# Designing a minibinder against the bacterial RNA-binding protein Hfq

Target, Hfq: MSKVNIQDVFLNAVRKDKIPITIYTMNGVKIMGNVISFDTFTVMLNTNVGQQLIFKHAVSTIIPSKNVSLMIEDDPKVKPASDNGQESK

Starting binder: SPYNYKPLSEEELDKRNMKAGRRAGKLGIKQMPIIVKQGDDWFVFMNVEYKKDGKIVSELRKYKFEGENAKNNAMQFALYALERRVEKKEKENQ

In silico complex, binder last:
């Protein structure tokens, strides 16, 4: 159980602080809006064309428009971006 | 220092993200990188799987991007990571 659910922490933060987000989906769509609510499986967004329900498993990438305050259990250490899996002998 | 990419326009990033997402979805790849602004810096969170002592381990990793192109660099980093996974999976299916 002890693993961090960073997605839920993030979604809750942007919902509470009313921070607009951009979502890229697994079917190649870009959606922009505010999180109204979310549960284990879904996210409800308020967008310029109305409310949209999105399954979490259909989300590729999420980007906030503003600074997001996260409360993370077991905050991971920052890794160098240049170290993307290469191991030196 | 972190990766320094040539900045891409918002439109180009949108196109590449939408294409990568579509390809990943067809392959059943389950990744959801989170890109977060904290202060003046941008961070990418993603899960990385690797073998350790014969077991597959999943680890949440965090990468920091600084400077005037931090957002763009973070977006490109997450995009490249997804694209590399897509390409690898496509080759396995070929």
């Amino acid at each position: 159980m002890s693993k961090v659910n960073i997605q839920d922490v993030f979604l809750n933060a942007v919902r509470k602080d009313k921070i607009p987000i951009t979502i890229y989906t697994m079917n190649g769509v870009k959606i922009m809006g505010n999180v109204i609510s979310f549960d284990t499986f879904t996210v409800m967004l308020n967008t310029n064309v109305g409310q949209q329900l999105i399954f979490k498993h259909a989300v590729s990438t999420i980007i906030p428009s503003k600074n997001v305050s996260l409360m993370i259990e077991d905050d991971p250490k920052v890794k160098p971006a240049s170290d993307n899996g290469q191991e030196s002998k | 220092s972190p990766y320094n990419y040539k900045p891409l326009s918002e439109e180009e990033l949108d196109k590449r993200n939408m294409k990568a997402g579509r390809r990943a979805g067809k392959l059943g790849i389950k990744q959801m990188p989170i890109i977060v602004k904290q202060g003046d810096d941008w961070f990418v969170f993603m899960n990385v799987e690797y073998k350790k002592d014969g077991k597959i381990v999943s680890e949440l990793r965090k990468y920091k991007f600084e400077g005037e192109n931090a957002k763009n660099n973070a977006m490109q980093f997450a995009l490249y990571a997804l694209e590399r996974r897509v390409e690898k999976k496509e080759k396995e299916n070929q």

All structures and binding effects described here are inferred by computation rather than observed in an experiment.

## The binder's N-terminal loop and first helix

The first variant carries Tyr3→Ile in the binder's N-terminal loop. The calculation disfavors it, so the starting design remains the incumbent, the best design so far. Isoleucine keeps tyrosine's contacts with Hfq Ala81 and Ser82 and adds Hfq Gly85. Contacts shift elsewhere, including loss of the backbone hydrogen bond from binder Met32 to Hfq Gln7, so the cost may be indirect.

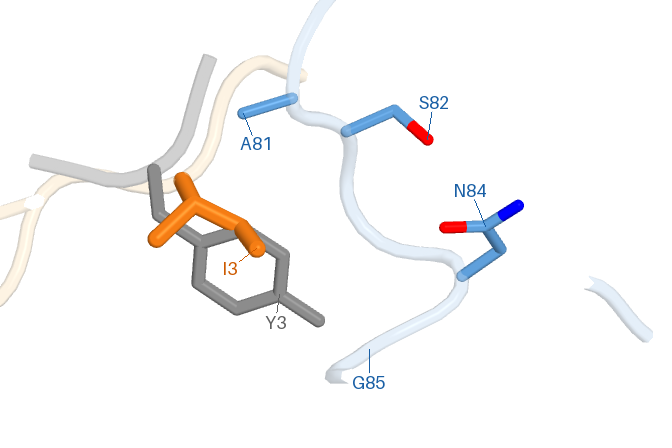
Tyr3→Ile near Hfq Ala81, Ser82 and Gly85, with the old side chain gray, the new one orange and target residues blue. Only one of the repeated predictions is pictured each time, with dashes for its possible hydrogen bonds; the description keeps to bonds found in a majority of the models.

Asn17→Tyr, in the first helix, comes out level in the prediction and is not kept. Asparagine rests against Hfq Tyr24, and the larger ring also reaches Hfq Thr61. There appears to be room for an aromatic residue, though filling it brings no clear benefit.

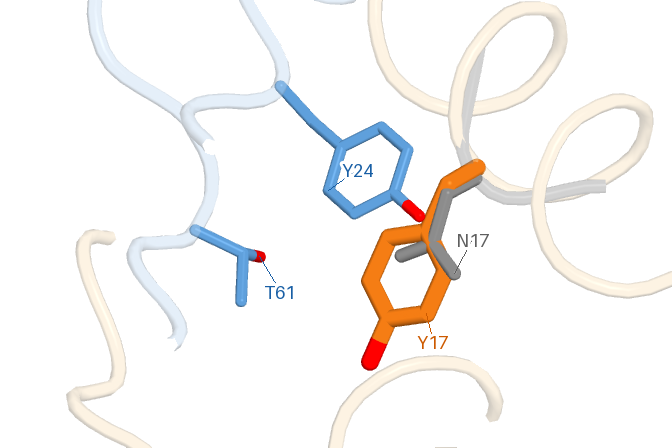
Asn17→Tyr beside Hfq Tyr24 and Thr61.

## The binder's strands and neighboring positions

Glu10→Tyr and Asp14→Arg in the first helix are combined with Gln38→Tyr and Arg61→Gln in the strands. The variant comes out far behind in the prediction, with no reliable placement on the target. In the incumbent, both acids form salt bridges with Hfq Lys30, and binder Gln38 hydrogen-bonds to the backbone of Hfq Val68. Losing the acids and putting arginine near that lysine may outweigh any relief of repulsion between binder Arg61 and Hfq Lys79.

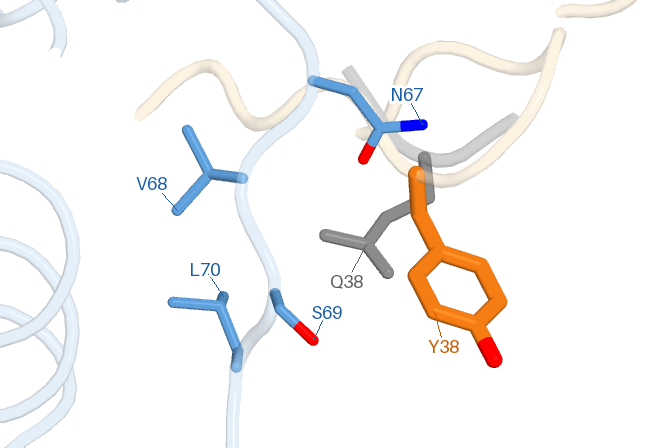
Gln38→Tyr laid onto the incumbent's pose, near Hfq Asn67, Val68 and Leu70.

The next variant joins Asp14→Val to three mutations in the first strand, Ile34→Leu, Val36→Phe and Lys37→Asn. It is strongly disfavored by the calculation, and its pose is uncertain. The incumbent's Ile34 and Val36 both lie against Hfq Phe10, and their β-branched shapes suit a strand. Reshaping this patch could spoil the fit, but the salt bridge from binder Asp14 is removed too.

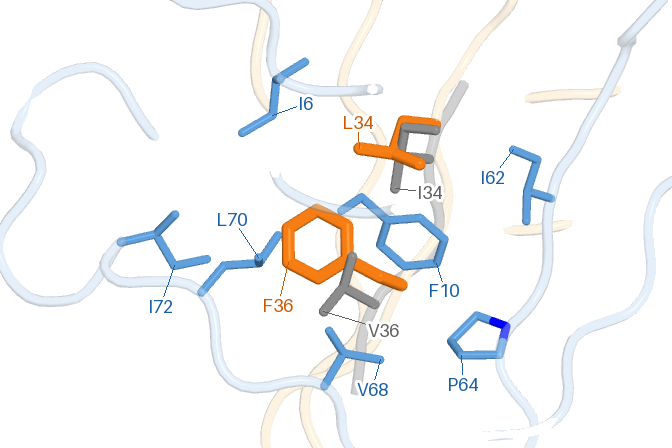
Ile34→Leu and Val36→Phe among Hfq Phe10, Ile62 and Leu70.

Leu60→Lys, alone in the third strand, falls far behind in the prediction. Leucine sits against Hfq Ile6 and Pro76, while the lysine variant has no dependable bound arrangement. The likely reason is that this nonpolar site cannot compensate a charged group for the water it would shed.

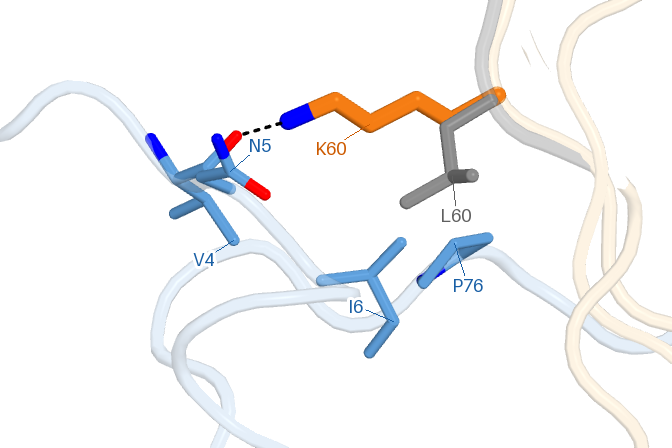
Leu60→Lys near Hfq Val4, Ile6 and Pro76.

Asp14→Leu and Gly21→Tyr in the first helix accompany Pro33→Ser and Tyr63→Trp in the strands. The calculation heavily disfavors the set and cannot settle on a pose. In the incumbent, Gly21 lies just beside Hfq Thr25, Met26 and Ser60, and binder Tyr63 meets Hfq Lys79 and Pro80. Larger side chains might crowd either site, and leucine cannot supply aspartate's polar bonds.

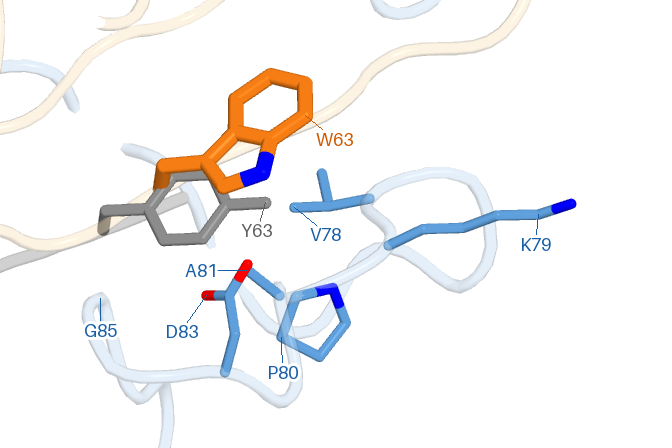
Tyr63→Trp beside Hfq Lys79, Pro80 and Ala81.

Another variant combines Asn17→Tyr, Met18→Gln, Met32→Phe and Phe45→Leu. It comes out behind in the prediction, with its contacts unresolved. In the incumbent, helical Met18 covers Hfq Tyr24 and Gly28 through Lys30, while the binder's loop residue Met32 meets Hfq Gln7, Val59 and Ile62. Binder Phe45, in the second strand, covers a nonpolar patch. Altered shape or polarity at any of these could be responsible.

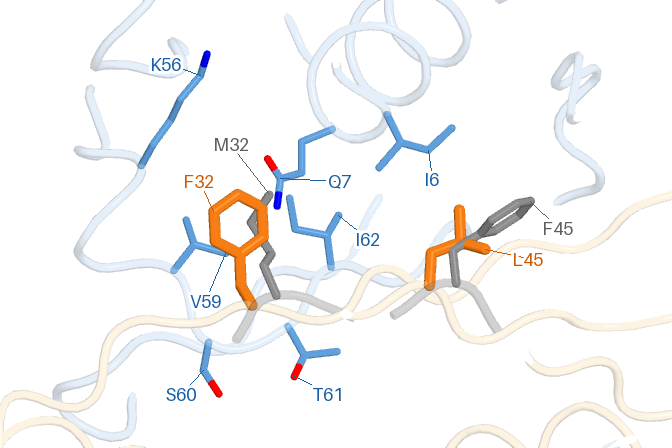
Met32→Phe and Phe45→Leu with Hfq Ile6, Gln7, Val59 and Ile62.

With Gln31→Ser, in the loop before the first strand, the prediction is essentially unchanged and the incumbent stays. Both side chains only graze Hfq Met26, Val59 and Ser60, which suggests that glutamine's extra length contributes little.

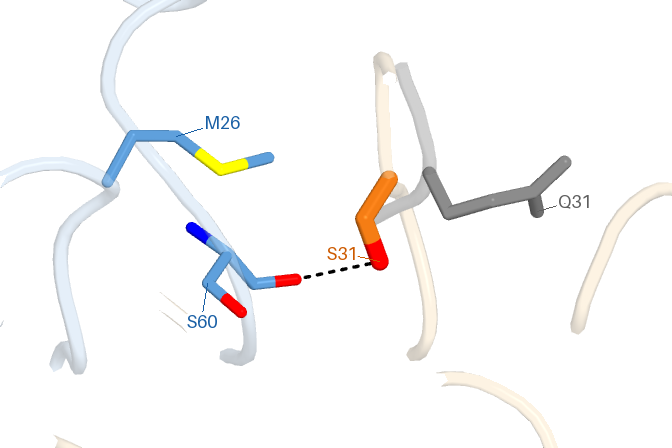
Gln31→Ser near Hfq Met26 and Ser60.

Phe45→Leu by itself is strongly disfavored by the calculation. The ring spans Hfq Ile6, Leu70, Ile72 and Pro76, and with leucine no trustworthy complex emerges. Hydrophobicity alone seems insufficient without the breadth of the ring. The earlier combination containing this mutation loses less ground, a difference the contacts do not explain.

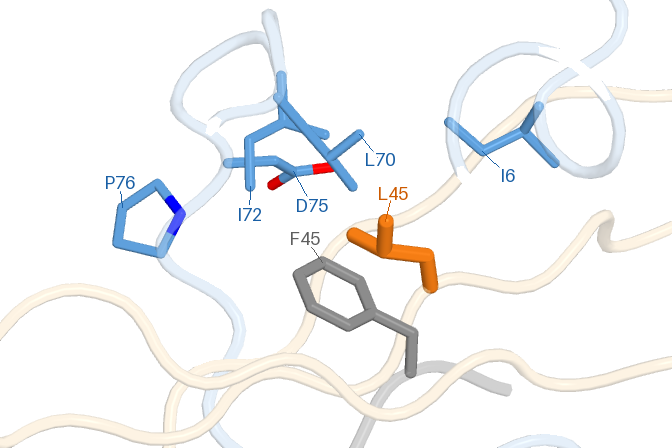
Phe45→Leu among Hfq Ile6, Leu70, Ile72 and Pro76.

Together, Glu10→Arg, Phe43→Leu, Leu60→Asp and Arg84→Lys come out far behind in the prediction, leaving the binder's position in doubt. The incumbent's Phe43 and Arg84 only brush the target. The likelier costs are a charge reversal beside Hfq Lys30 and an acid facing Hfq Ile6 and Pro76, although neither is isolated here.

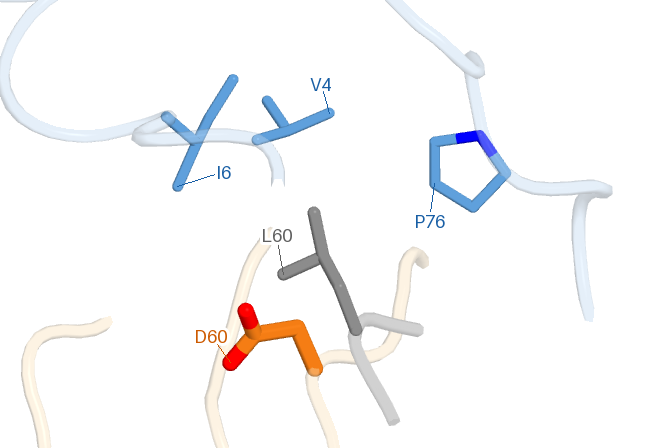
Leu60→Asp laid onto the incumbent's pose, near Hfq Val4, Ile6 and Pro76.

Next come Glu10→Phe, Arg22→Gln and Arg84→Ala in the helices, with Lys62→Arg in the third strand. The calculation disfavors them by a wide margin and gives no reliable geometry. The incumbent's Lys62 forms a salt bridge with Hfq Asp75 and hydrogen-bonds to the backbone of Hfq Pro76. Arginine keeps the charge but may fit differently, and phenylalanine gives up the pairing with Hfq Lys30.

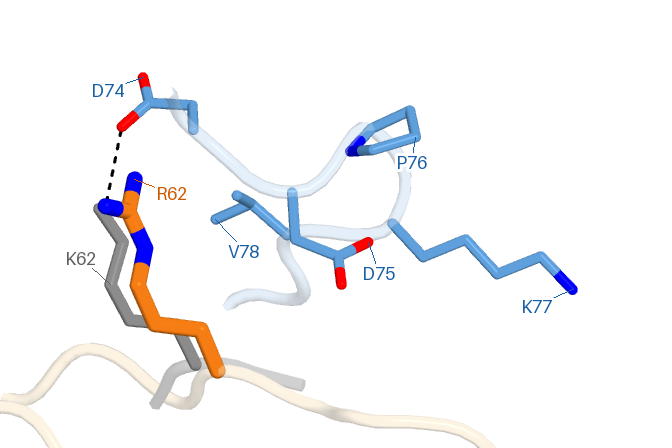
Lys62→Arg beside Hfq Asp75, Pro76 and Val78.

A variant carrying Ser1→Thr, Asp14→Pro, Leu60→Glu and Tyr63→Phe trails far behind in the prediction, and its interface cannot be read with confidence. Proline removes aspartate's bonds to Hfq Tyr24 and Lys30 and tends to break helices. Glutamate again puts charge where leucine meets Hfq Ile6 and Pro76. Either could contribute, and the starting design is still the incumbent.

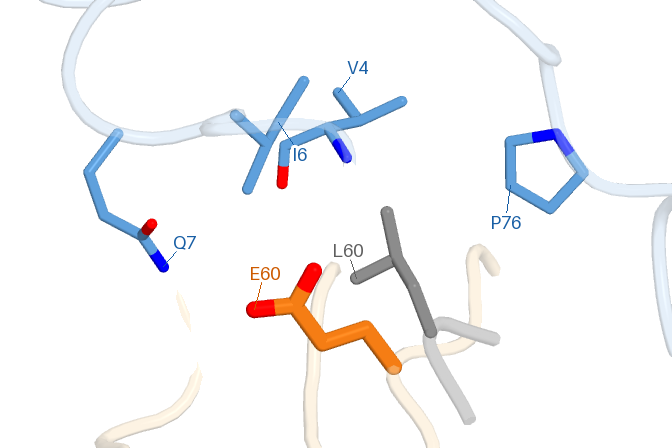
Leu60→Glu laid onto the incumbent's pose, near Hfq Ile6, Gln7 and Pro76.

## The loop entering the first strand, and the wider interface

Met32→Gln changes the loop just before the first strand. It comes out far ahead in the prediction and becomes the incumbent. Methionine lies against Hfq Gln7, Val59 and Ile62, whereas glutamine hydrogen-bonds to the backbone of Hfq Lys56 and Val59. Backbone hydrogen bonds also appear between binder Pro33 and Hfq Ile62, and between binder Gly39 and Hfq Asn67. In this background, the amide may anchor the loop and help align the following strand with the target.

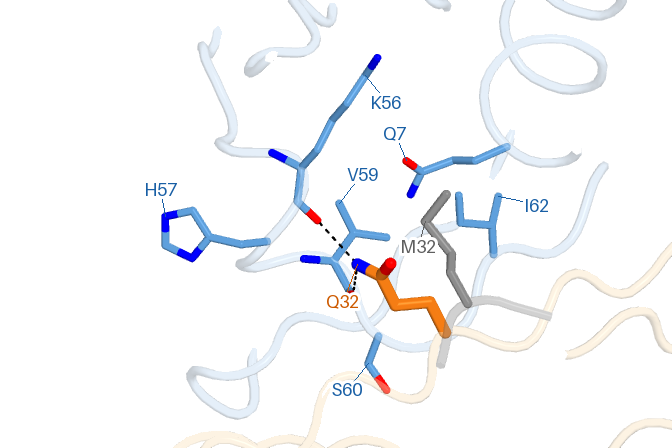
Met32→Gln among Hfq Gln7, Lys56, Val59 and Ile62.

On the Gln32 incumbent, Tyr3→Phe is neither favored nor disfavored and is not carried forward. Tyrosine now only skims Hfq Ala81, and phenylalanine sits more closely against it. The hydroxyl appears dispensable.

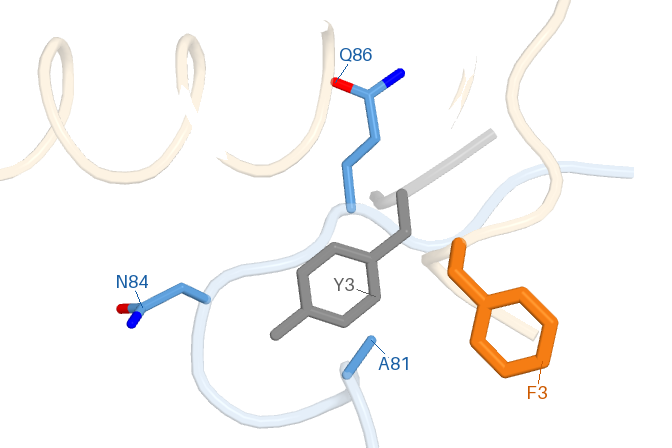
Tyr3→Phe near Hfq Ala81, Asn84 and Gln86.

Asp14→Ile, Met18→Phe, Gly39→Gln and Tyr63→Met are introduced together. The calculation strongly disfavors the variant and leaves its placement unresolved. Isoleucine cannot reproduce aspartate's bonds to Hfq Tyr24 and Lys30, and a rigid ring replaces the flexible methionine over those same residues. Replacing glycine might also strain the binder loop that bonds to Hfq Asn67.

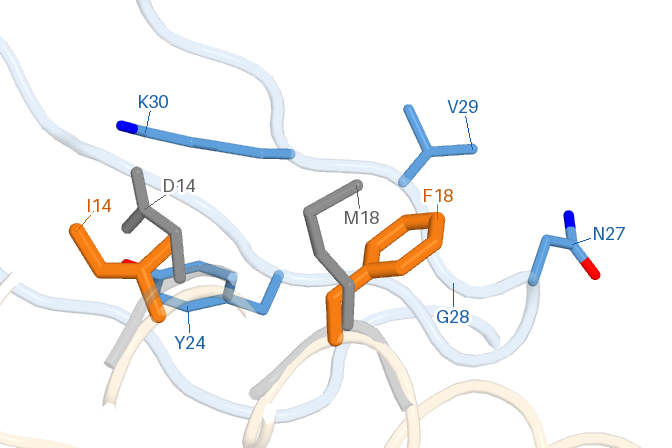
Met18→Phe and Asp14→Ile laid onto the incumbent's pose, near Hfq Tyr24, Gly28 and Lys30.

Arg22→Gln and Gly25→Phe in the first helix, with Pro33→Gln and Lys64→Ser in the strands, land far behind in the prediction, without a credible pose. The incumbent's Arg22 touches Hfq Asn27, and binder Gly25 lies close to Hfq Met26. A ring replacing glycine could obstruct the helix's approach, but the mutations' effects cannot be separated.

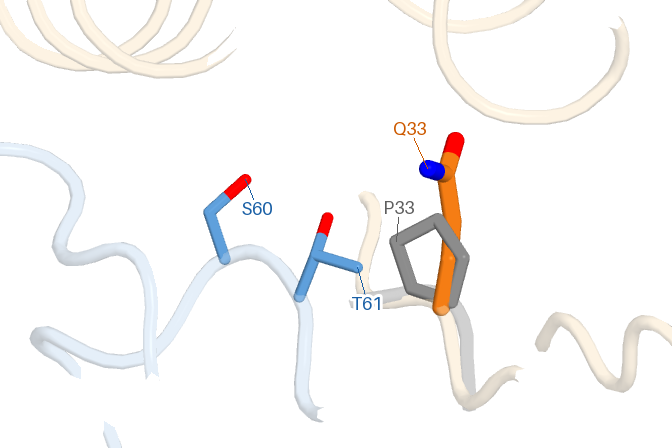
Pro33→Gln beside Hfq Ser60 and Thr61.

Pro33→Ile, at the start of the first strand, roughly ties with the incumbent in the calculation and is not kept. Isoleucine has the backbone NH that proline lacks, and it pairs with the backbone of Hfq Ser60 as well as Ile62 while touching Hfq Thr61. Binder Gln32 loses its bond to Hfq Val59, which may offset the gain.

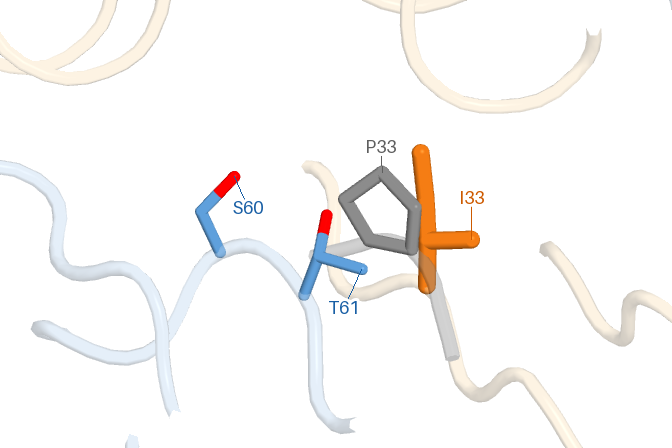
Pro33→Ile beside Hfq Ser60 and Thr61.

Gln32→Lys is disfavored by the calculation, so glutamine stays. Lysine keeps the hydrogen bond to the backbone of Hfq Lys56 and lies along Hfq Met26, His57 and Val59, but loses the bond to that valine's backbone. The added contact seems not to repay the loss of the neutral amide.

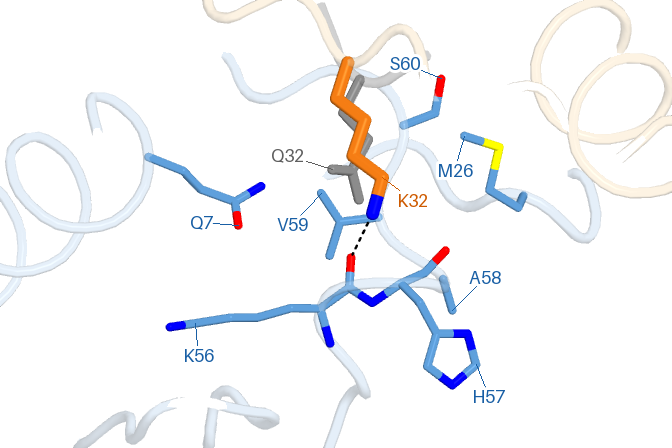
Gln32→Lys among Hfq Met26, Lys56, His57 and Val59.

Asn17→Tyr, Gln32→Met and Pro33→Ile are combined with Leu82→Trp in the second helix. The variant comes out ahead in the prediction and becomes the incumbent. Where leucine only grazes Hfq Ser60, tryptophan rests against Hfq Met26 and Ser60 and hydrogen-bonds to Hfq Thr61. Binder Tyr17 also reaches that threonine, and binder Ile33 adds backbone pairing with Hfq Ser60. The restored methionine trades glutamine's hydrogen bonds for contact with Hfq Gln7, Lys56, Val59 and Ile62.

Tried singly, the mutations at binder positions 17 and 33 are neutral, and methionine at 32 is far behind glutamine. Tryptophan is therefore a plausible contributor, but it is never tested alone, and the gain may depend on these residues fitting together around the same Hfq strand.

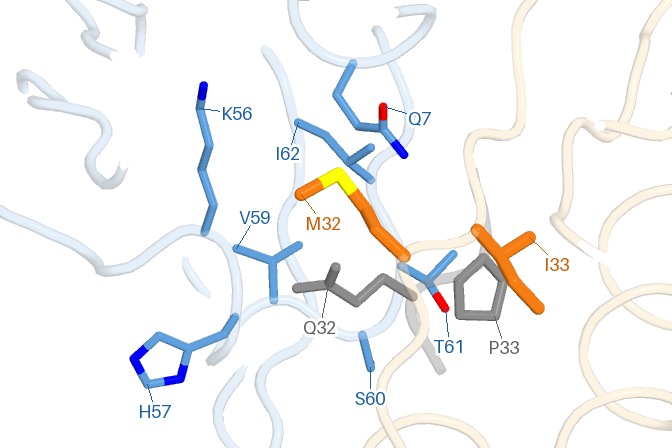
Gln32→Met and Pro33→Ile with Hfq Gln7, Lys56 and Val59 through Ile62.

## The interface as a whole

The best design overall carries Asn17→Tyr, Pro33→Ile and Leu82→Trp, with its original Met32 restored. It comes out far ahead of the start in the prediction, and its interface is modelled with confidence.

Final binder: SPYNYKPLSEEELDKRYMKAGRRAGKLGIKQMIIIVKQGDDWFVFMNVEYKKDGKIVSELRKYKFEGENAKNNAMQFALYAWERRVEKKEKENQ

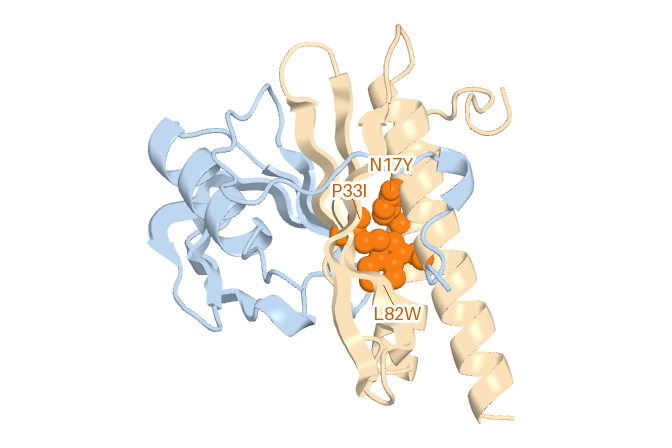
The final complex, with Hfq pale blue, the binder pale orange and the side chains that differ from the start as orange spheres.

The predictions favor a binder whose first strand pairs with the target's backbone, through binder Ile33, Ile35 and Lys37 against Hfq Ser60, Ile62 and Val68. Alongside it, they favor nonpolar side chains at binder positions 34, 36, 45 and 60, covering Hfq Ile6, Phe10, Leu70, Ile72 and Pro76. Single mutations give the clearest warnings: avoid shrinking binder Phe45 to leucine or putting a charge in place of binder Leu60.

The favored designs also keep complementary charges, with binder Asp14 facing Hfq Lys30 and binder Lys62 facing Hfq Asp75, and they retain glycine at binder positions 21 and 25. Variants that replace these residues all fall far behind, though always with other mutations present, so this advice is less certain.

At binder position 32, the preference appears to depend on the neighbors. With Pro33 in the binder, the calculation favors glutamine, which bonds to the target's backbone, over both methionine and lysine. The best predicted binding comes from methionine there together with binder Tyr17, Ile33 and Trp82, a combination that extends the strand pairing and brings aromatic side chains against Hfq Tyr24, Met26, Ser60 and Thr61.